Scientist: The target is a WIYLD domain-containing protein from the Andropogoneae grasses, possibly just one domain of it. Its sequence is: MPARRPRKGNRRIDAAIDHFGAMGYAARDIRAVVADLLKVYGGPGPDVWRVLEEGSYELVQNRIFEIEEEEKQKQDQQLLLEYHQQQDGQQVEDEPPQVG

The starting binder is a nanobody: QVQLQESGGGLVQAGGSLRLSCAASGRTSSILVMGWFRQAPGKEREFVTAIFLDDDTPNYADSVKGRFTISRDNAKNTAYLQMNSLKPEDTAVYYCAGKSSFGNVYSGRYDYWGQGTQVTVSS

In silico complex, binder last:
Amino acid sequence: MPARRPRKGNRRIDAAIDHFGAMGYAARDIRAVVADLLKVYGGPGPDVWRVLEEGSYELVQNRIFEIEEEEKQKQDQQLLLEYHQQQDGQQVEDEPPQVG
Amino acid sequence: QVQLQESGGGLVQAGGSLRLSCAASGRTSSILVMGWFRQAPGKEREFVTAIFLDDDTPNYADSVKGRFTISRDNAKNTAYLQMNSLKPEDTAVYYCAGKSSFGNVYSGRYDYWGQGTQVTVSS
Repeated sequence: MPARRPRKGNRRIDAAIDHFGAMGYAARDIRAVVADLLKVYGGPGPDVWRVLEEGSYELVQNRIFEIEEEEKQKQDQQLLLEYHQQQDGQQVEDEPPQVG
Repeated sequence: QVQLQESGGGLVQAGGSLRLSCAASGRTSSILVMGWFRQAPGKEREFVTAIFLDDDTPNYADSVKGRFTISRDNAKNTAYLQMNSLKPEDTAVYYCAGKSSFGNVYSGRYDYWGQGTQVTVSS
């Protein structure tokens, strides 16, 4: 009895990973974004994949931007919390990562 | 939660080579990317290179392509930066960085930073 191979899902996911990897995104992150979108749109059928692939992965890219904005907001909120905690006279020591 | 420690910096003549190491300890399983940044006096910290830990795919700044090579030893939780054909403009403090958060390696935020190691390239 031949096992069903997920070649179509693997191949299409691999293409998405290659596309966004060239932009600097990790494969684990891209797998998670795509998996979430596939679930939202009804699963990994060929019709849903066509939607995700449309416009050079426009839907996926938009979701990536949303997540990046959410992460920035979480980090800003965490820095604000740490700042308020330090206002009680505790020593302030700040080593934030700095990228351009 | 994660500590990064650089080593291997020093003084080298132009045209020479150095190999930097970055040892990671603590909760290293959450790290998706390890990379190197550098900061010269009076300049902003800039991206040098990074490697995706899941498939070892490297990324390089244009200014170092062909001269620098990033690699790692998964068993030792250590990333390496082989720097060849060094130039005086490569003089900087080099920082190892680790990324657990979502975002690209170039403009995204890195969550963990080493204390830096000085690389000085004399002419």

Where is the site?

Colleague: It spans the target's loop from Gly24 to Ala26, the flanking helices, and a helical stretch from Ile64 to Asp76. Numbering is sequential along each chain, with no antibody scheme. All structures and changes in binding here are predicted, not measured.

Scientist: Is the variant with asparagine in place of the binder's Ser29 and valine in place of Gly103 likely to gain or lose affinity?

Colleague: Likely to lose a great deal. Ser29 in CDR1 has no steady contact, while Gly103 in CDR3 grazes the target's Gly24, Tyr25, Asp29 and Glu68. The variant has no reliable pose. Valine may crowd that spot, though the two mutations can't be separated.

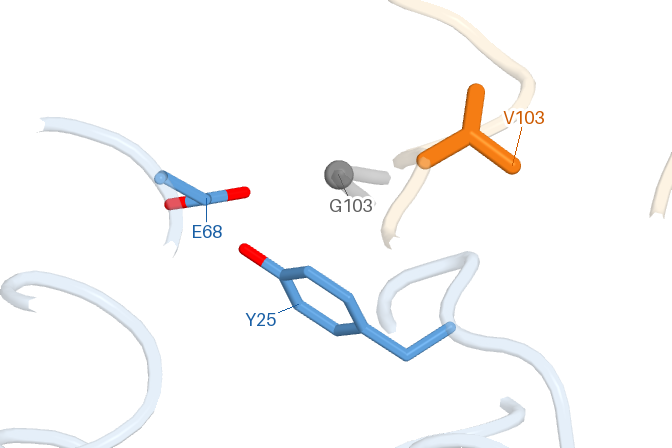
Valine in place of Gly103 near target Tyr25 and Glu68, with old side chains gray, new ones orange and target residues blue. The close-ups each come from a single predicted structure, whose polar contacts are dashed; the text counts only contacts that most of the models share.

Scientist: Is phenylalanine in place of Val105 harmful or helpful?

Colleague: Harmful, the prediction says. Val105 in CDR3 rests on the target's Gly24, and their backbones hydrogen-bond. With phenylalanine, the binder's placement is uncertain. That close approach may require valine's compact shape.

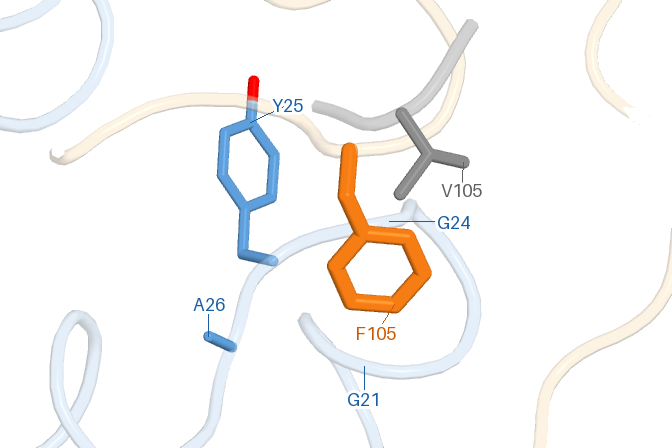
Phenylalanine in place of Val105 near target Gly24 and Tyr25.

Scientist: With histidine in place of Arg109 and valine in place of Tyr110, would the binder beat the running best?

Colleague: Probably not; it is predicted to fall short. In CDR3, Arg109 lies against the target's Gln75 and hydrogen-bonds to it, while Tyr110 has no steady contact. No clear pose emerges. Histidine may lack the reach, or Tyr110 may support the loop.

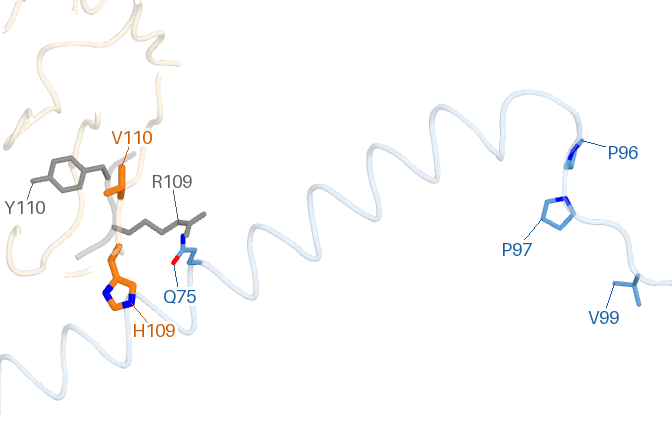
Histidine and valine in place of Arg109 and Tyr110, with target Gln75.

Scientist: Do asparagine in place of Asp54 and leucine in place of Phe102 push affinity up or down?

Colleague: Far down, as modelled, with no dependable pose. Asp54 in CDR2 hydrogen-bonds to the backbone of the target's Arg28. Phe102 in CDR3 nestles against the target's Asp29, Val33, Ile64, Ile67 and Glu68. Losing either the negative charge near an arginine or the broad ring could be responsible.

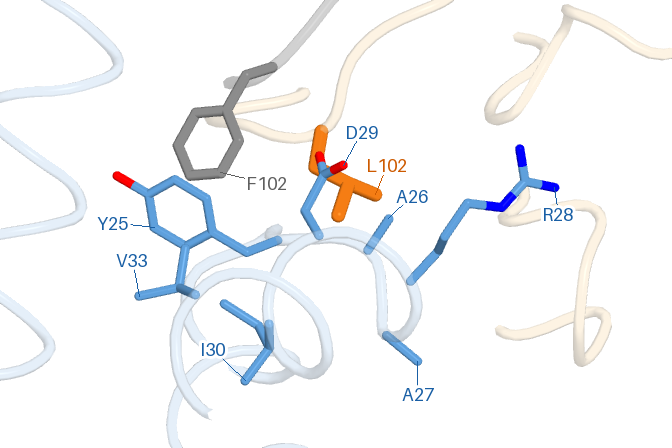
Leucine in place of Phe102, overlaid on the earlier pose near target Asp29 and Val33.

Scientist: Would tyrosine in place of Phe102 gain or lose affinity?

Colleague: It is expected to lose affinity. The ring remains, yet the binder can't be placed with confidence. The patch formed by the target's Val33, Ile64 and Ile67 seems to want a flat, wholly nonpolar side chain, and burying a hydroxyl there could be costly.

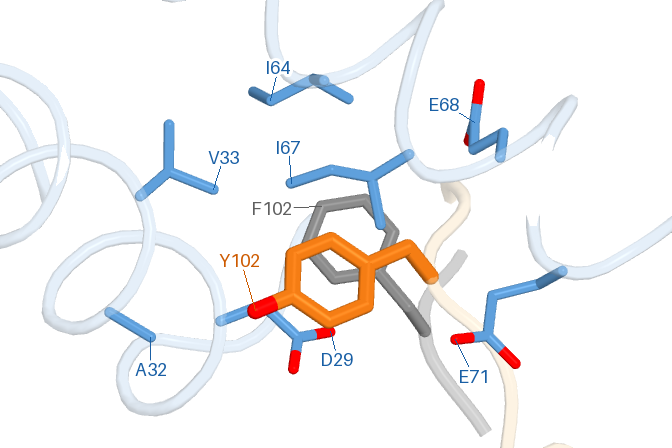
Tyrosine in place of Phe102 near target Val33, Ile64 and Ile67.

Scientist: Are lysine in place of Phe102 and leucine in place of Tyr106 helpful or harmful?

Colleague: Very harmful in the prediction, and the pose is unresolved. Despite the acidic residues nearby, lysine probably suits that greasy patch poorly. The variant also removes the CDR3 tyrosine that leans on the target's Gly24, so both may contribute.

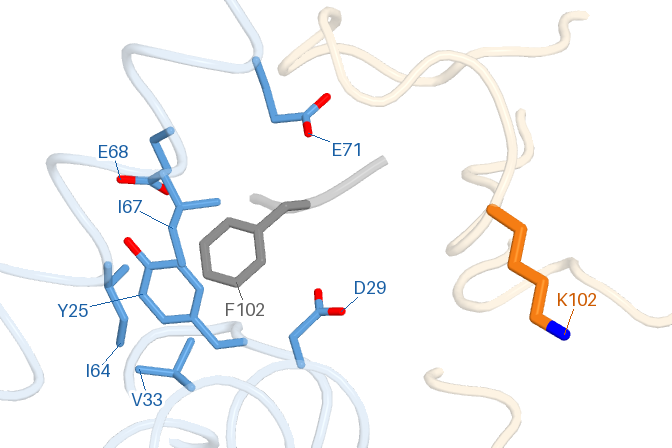
Lysine in place of Phe102, overlaid on the earlier pose near target Val33, Ile64 and Glu68.

Scientist: Would lysines in place of both Gly103 and Val105 beat the running best?

Colleague: No, they are predicted to fall far short, with no settled pose. Both original residues lie by the target's Gly24. Long, charged side chains may not fit where the binder's backbone comes so close.

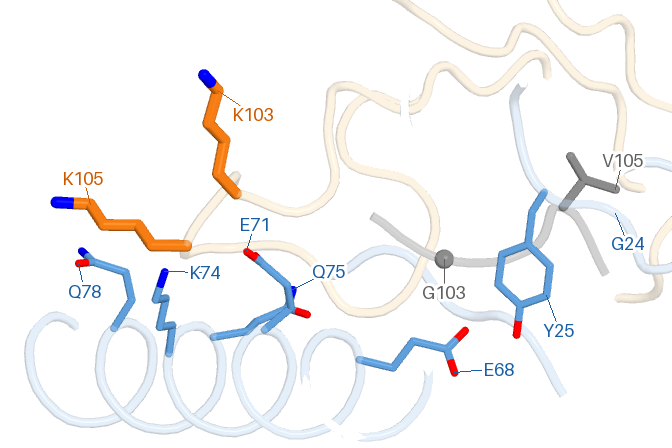
Lysines in place of Gly103 and Val105, overlaid on the earlier pose near target Gly24 and Glu68.

Scientist: Which way does tryptophan in place of Asn104 move affinity?

Colleague: Sharply down, by prediction. Asn104 in CDR3 sits against the target's Gly24 and Tyr25, whereas the variant finds no convincing position. A bulky indole may be too much for that spot.

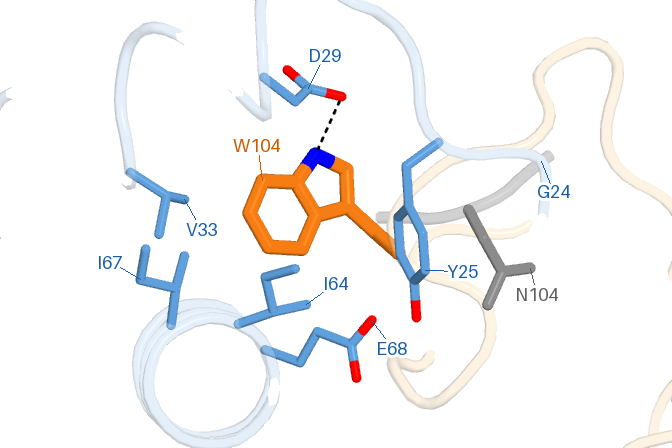
Tryptophan in place of Asn104 near target Gly24 and Tyr25.

Scientist: Is valine in place of Asn104 likely to gain or lose affinity?

Colleague: Likely to lose a lot, again without a trustworthy pose. Valine is small, so bulk can't be the whole explanation. The position may also need a polar group beside the target's loop.

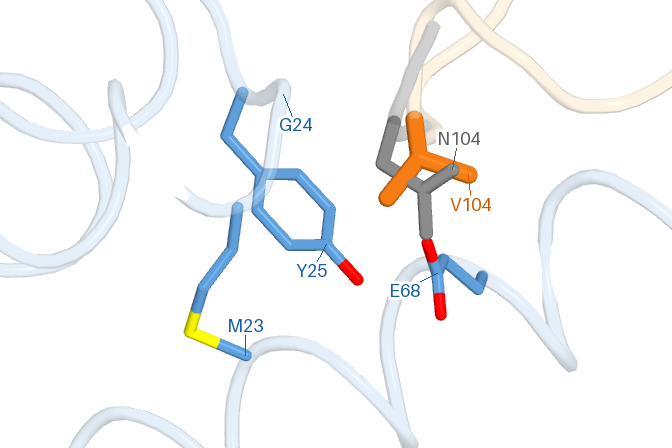
Valine in place of Asn104 near target Met23, Gly24 and Tyr25.

Scientist: Are alanine in place of the binder's Val33 and threonine in place of Asn104 harmful or helpful?

Colleague: Helpful, the prediction indicates, and this becomes the running best. Thr104 keeps the contacts with the target's Gly24 and Tyr25 and adds a hydrogen bond to its Met23 backbone, although the binder's Arg109 loses its bond to Gln75. Threonine is shaped like valine, which suggests its hydroxyl matters. Position 33 in CDR1 has no steady contact before or after, but an indirect contribution is possible.

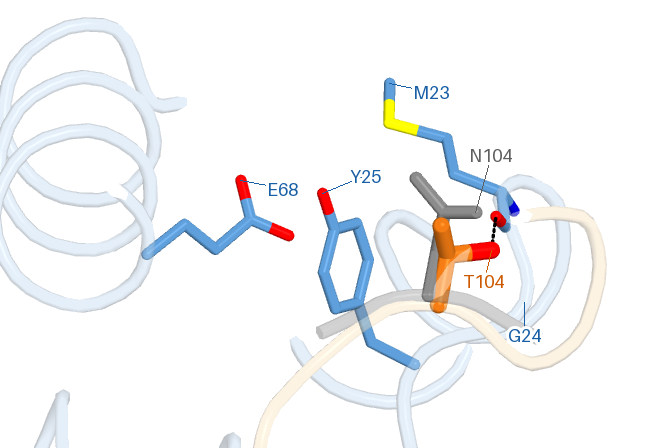
Threonine in place of Asn104 near target Met23, Gly24 and Tyr25.

Scientist: Would arginine in place of Ile31, alanine in place of Val105 and aspartate in place of Gly108 beat that design?

Colleague: Probably not; the computed result is far worse, with no firm pose. Ile31 in CDR1 brushes the target's Arg28, so arginine could bring repulsion. Alanine offers less surface to the target's Gly24, and Gly108 in CDR3 has no steady contact to lose. The cause is unresolved.

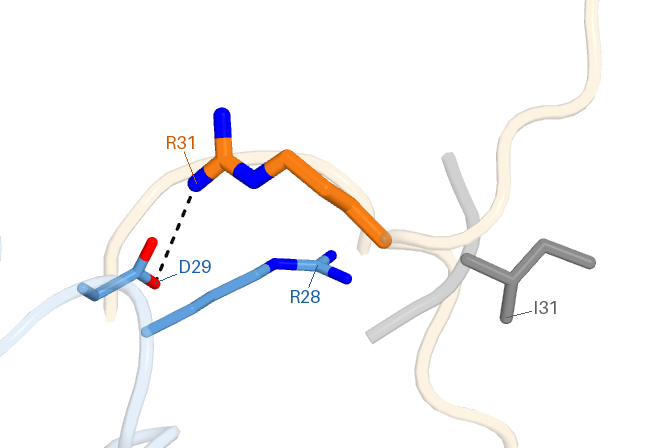
Arginine in place of Ile31 near target Arg28 and Asp29.

Scientist: Do histidine in place of Asn59 and threonine in place of Val105 send affinity up or down?

Colleague: Well down, in the model, and the placement is unreliable. Asn59 in CDR2 only skims the target's Gly21 and Gly24. Threonine keeps valine's shape but adds polarity against Gly24. That may be the trouble, though histidine could be too.

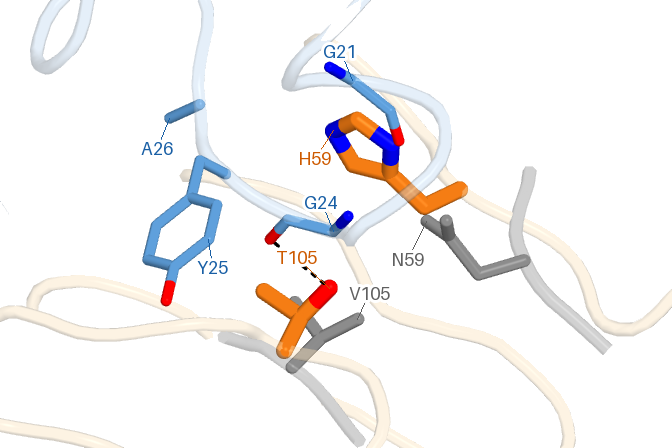
Threonine and histidine in place of Val105 and Asn59, near target Gly21 and Gly24.

Scientist: Should leucine in place of Gly103 and proline in place of Thr104 gain or lose affinity?

Colleague: A large loss is expected, and no pose stands out. Proline removes the hydroxyl that probably bonds to the target's Met23 and constrains the backbone, while leucine adds bulk next door. Either could distort this part of CDR3.

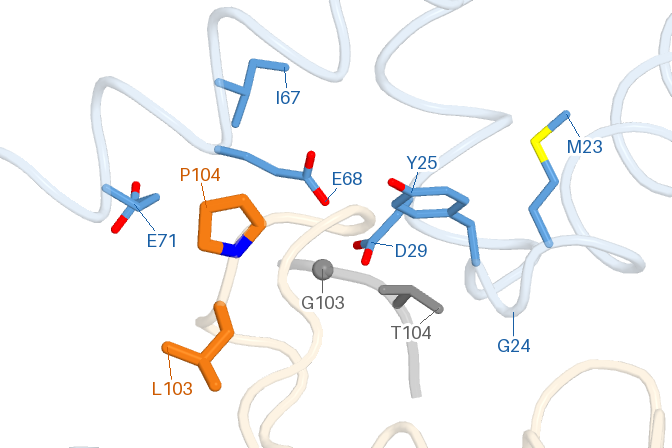
Proline and leucine in place of Thr104 and Gly103, overlaid on the earlier pose near target Met23 and Tyr25.

Scientist: Does tryptophan in place of Phe52 help or harm?

Colleague: It is predicted to help, and joins the running best. Phe52 in CDR2 covers the target's Gly24, Tyr25 and Ala26, while tryptophan covers Tyr25 and Ala26. The pose shifts, and the binder's Arg109 regains its hydrogen bond to Gln75. The larger ring may seat the whole binder better.

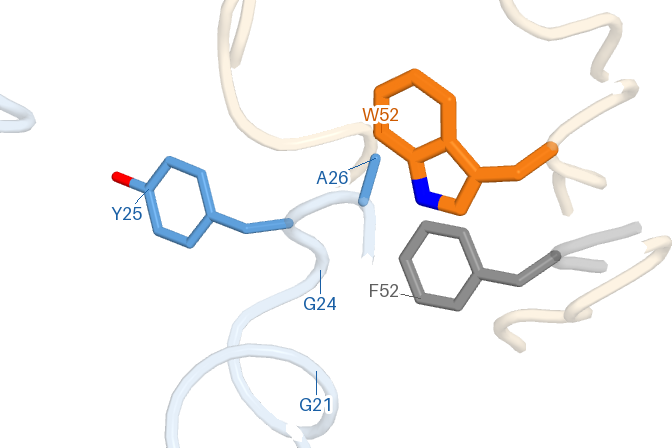
Tryptophan in place of Phe52 near target Tyr25 and Ala26.

Scientist: Would threonine in place of Ser101, leucine in place of Gly108 and asparagine in place of Asp111 beat the running best?

Colleague: Most likely, yes, so all are carried forward. In CDR3, Thr101 grazes the target's Glu71, as serine does, and now Gln75 too. Asn111 also brushes Gln75, and Leu108 makes no steady contact. The binder's Thr104 gains a backbone hydrogen bond to Glu68, while Arg109 stops packing against Gln75. Removing a negative charge near this acidic helix may help, but no mutation can be credited alone.

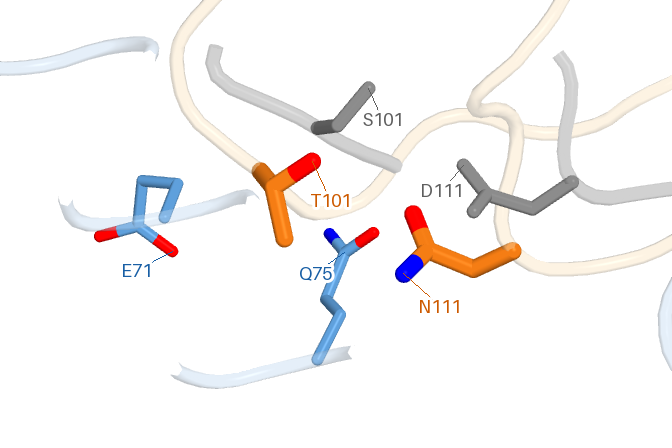
Threonine and asparagine in place of Ser101 and Asp111, near target Glu71 and Gln75.

Scientist: Do tryptophan in place of Leu32, threonine in place of Asn59 and tyrosine in place of Leu108 raise or lower affinity?

Colleague: They lower it greatly, as computed. Leu32 in CDR1 now only skims the target's Arg28, whereas tryptophan presses on Ala26 and Arg28. The binder's Trp52 and Phe102 also add contacts with Gly24 and Tyr25, respectively, and position 108 still has no steady contact.

However, the running best has polar links that the variant loses: its Asn59 to the target's Gly21 backbone, Asp54 to Arg28 by a salt bridge, and Thr104 to Glu68. Extra packing apparently doesn't make up for them.

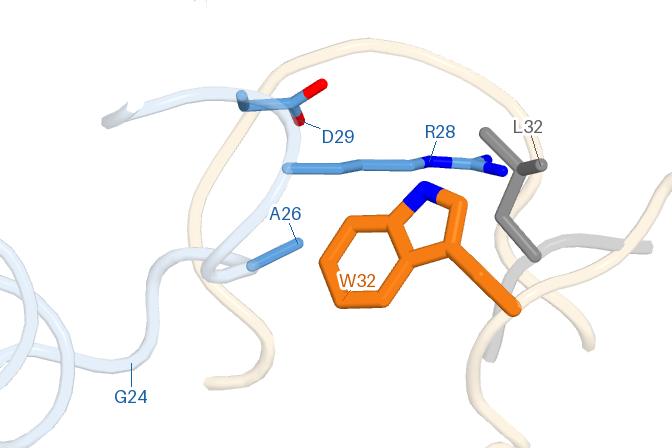
Tryptophan in place of Leu32 near target Ala26 and Arg28.

Scientist: Are serine in place of Trp52, threonine in place of Val105 and aspartate in place of Leu108 likely to gain or lose affinity?

Colleague: Likely to lose heavily, with the pose left in doubt. Serine removes the ring over the target's Tyr25 and Ala26, threonine adds polarity at Gly24, and aspartate adds negative charge to CDR3. Any of these could contribute.

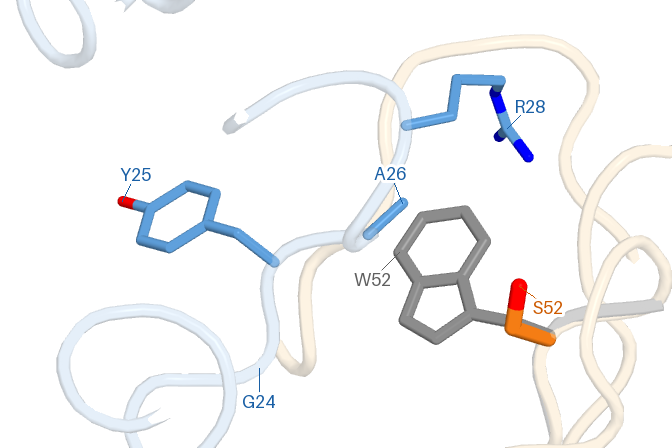
Serine in place of Trp52, overlaid on the earlier pose near target Tyr25 and Ala26.

Scientist: Are methionine in place of Gly103, aspartate in place of Tyr106 and lysine in place of Tyr110 harmful or helpful?

Colleague: Very harmful by prediction, with no credible pose. Tyr106 in the running best lies on the target's Met23 and Gly24, a surface aspartate would probably cover poorly. Methionine may crowd position 103. Tyr110 has no steady contact, so contacts say little about its part.

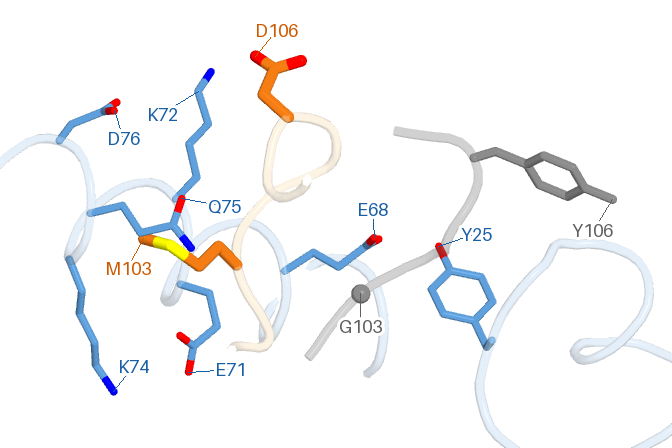
Methionine and aspartate in place of Gly103 and Tyr106, overlaid on the earlier pose near target Tyr25 and Glu68.

Scientist: Which design is best overall?

Colleague: The one with Ala33, Trp52, Thr101, Thr104, Leu108 and Asn111. It is predicted to bind far better than the start, with a confidently modelled interface: QVQLQESGGGLVQAGGSLRLSCAASGRTSSILAMGWFRQAPGKEREFVTAIWLDDDTPNYADSVKGRFTISRDNAKNTAYLQMNSLKPEDTAVYYCAGKSTFGTVYSLRYNYWGQGTQVTVSS

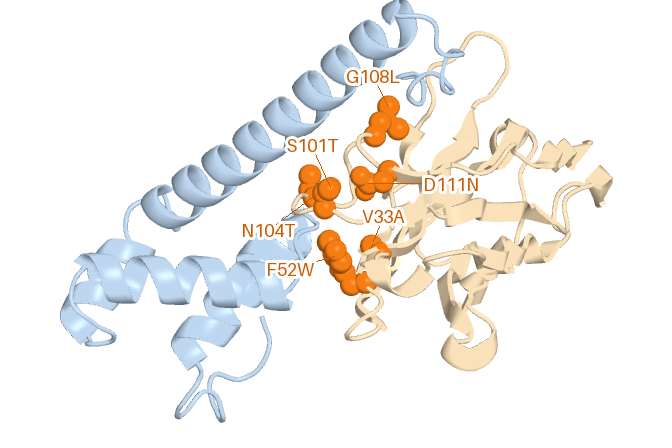
The final complex, with the target pale blue, the binder pale orange and side chains that differ from the start as orange spheres.

Scientist: So what does this target want from a binder?

Colleague: The predictions favor a close fit around its Met23 to Ala26 segment. On the binder, that means a large aromatic at 52, a small polar threonine at 104, valine at 105 with its backbone bonded to Gly24, and tyrosine at 106. Phe102 supplies a nonpolar ring for the target's Val33, Ile64 and Ile67.

Polar links surround this core. The binder's Asp54 pairs with Arg28, and its Asn59 bonds to the Gly21 backbone. Its Arg109 rests on Lys72, hydrogen-bonds to Gln75 and forms a salt bridge with Asp76.

The predictions argue against polar groups at 102, bulky or purely nonpolar residues at 104, replacing Val105, and trading polar links for extra packing. Keeping Gly103 also looks prudent, although it is only ever changed alongside other positions.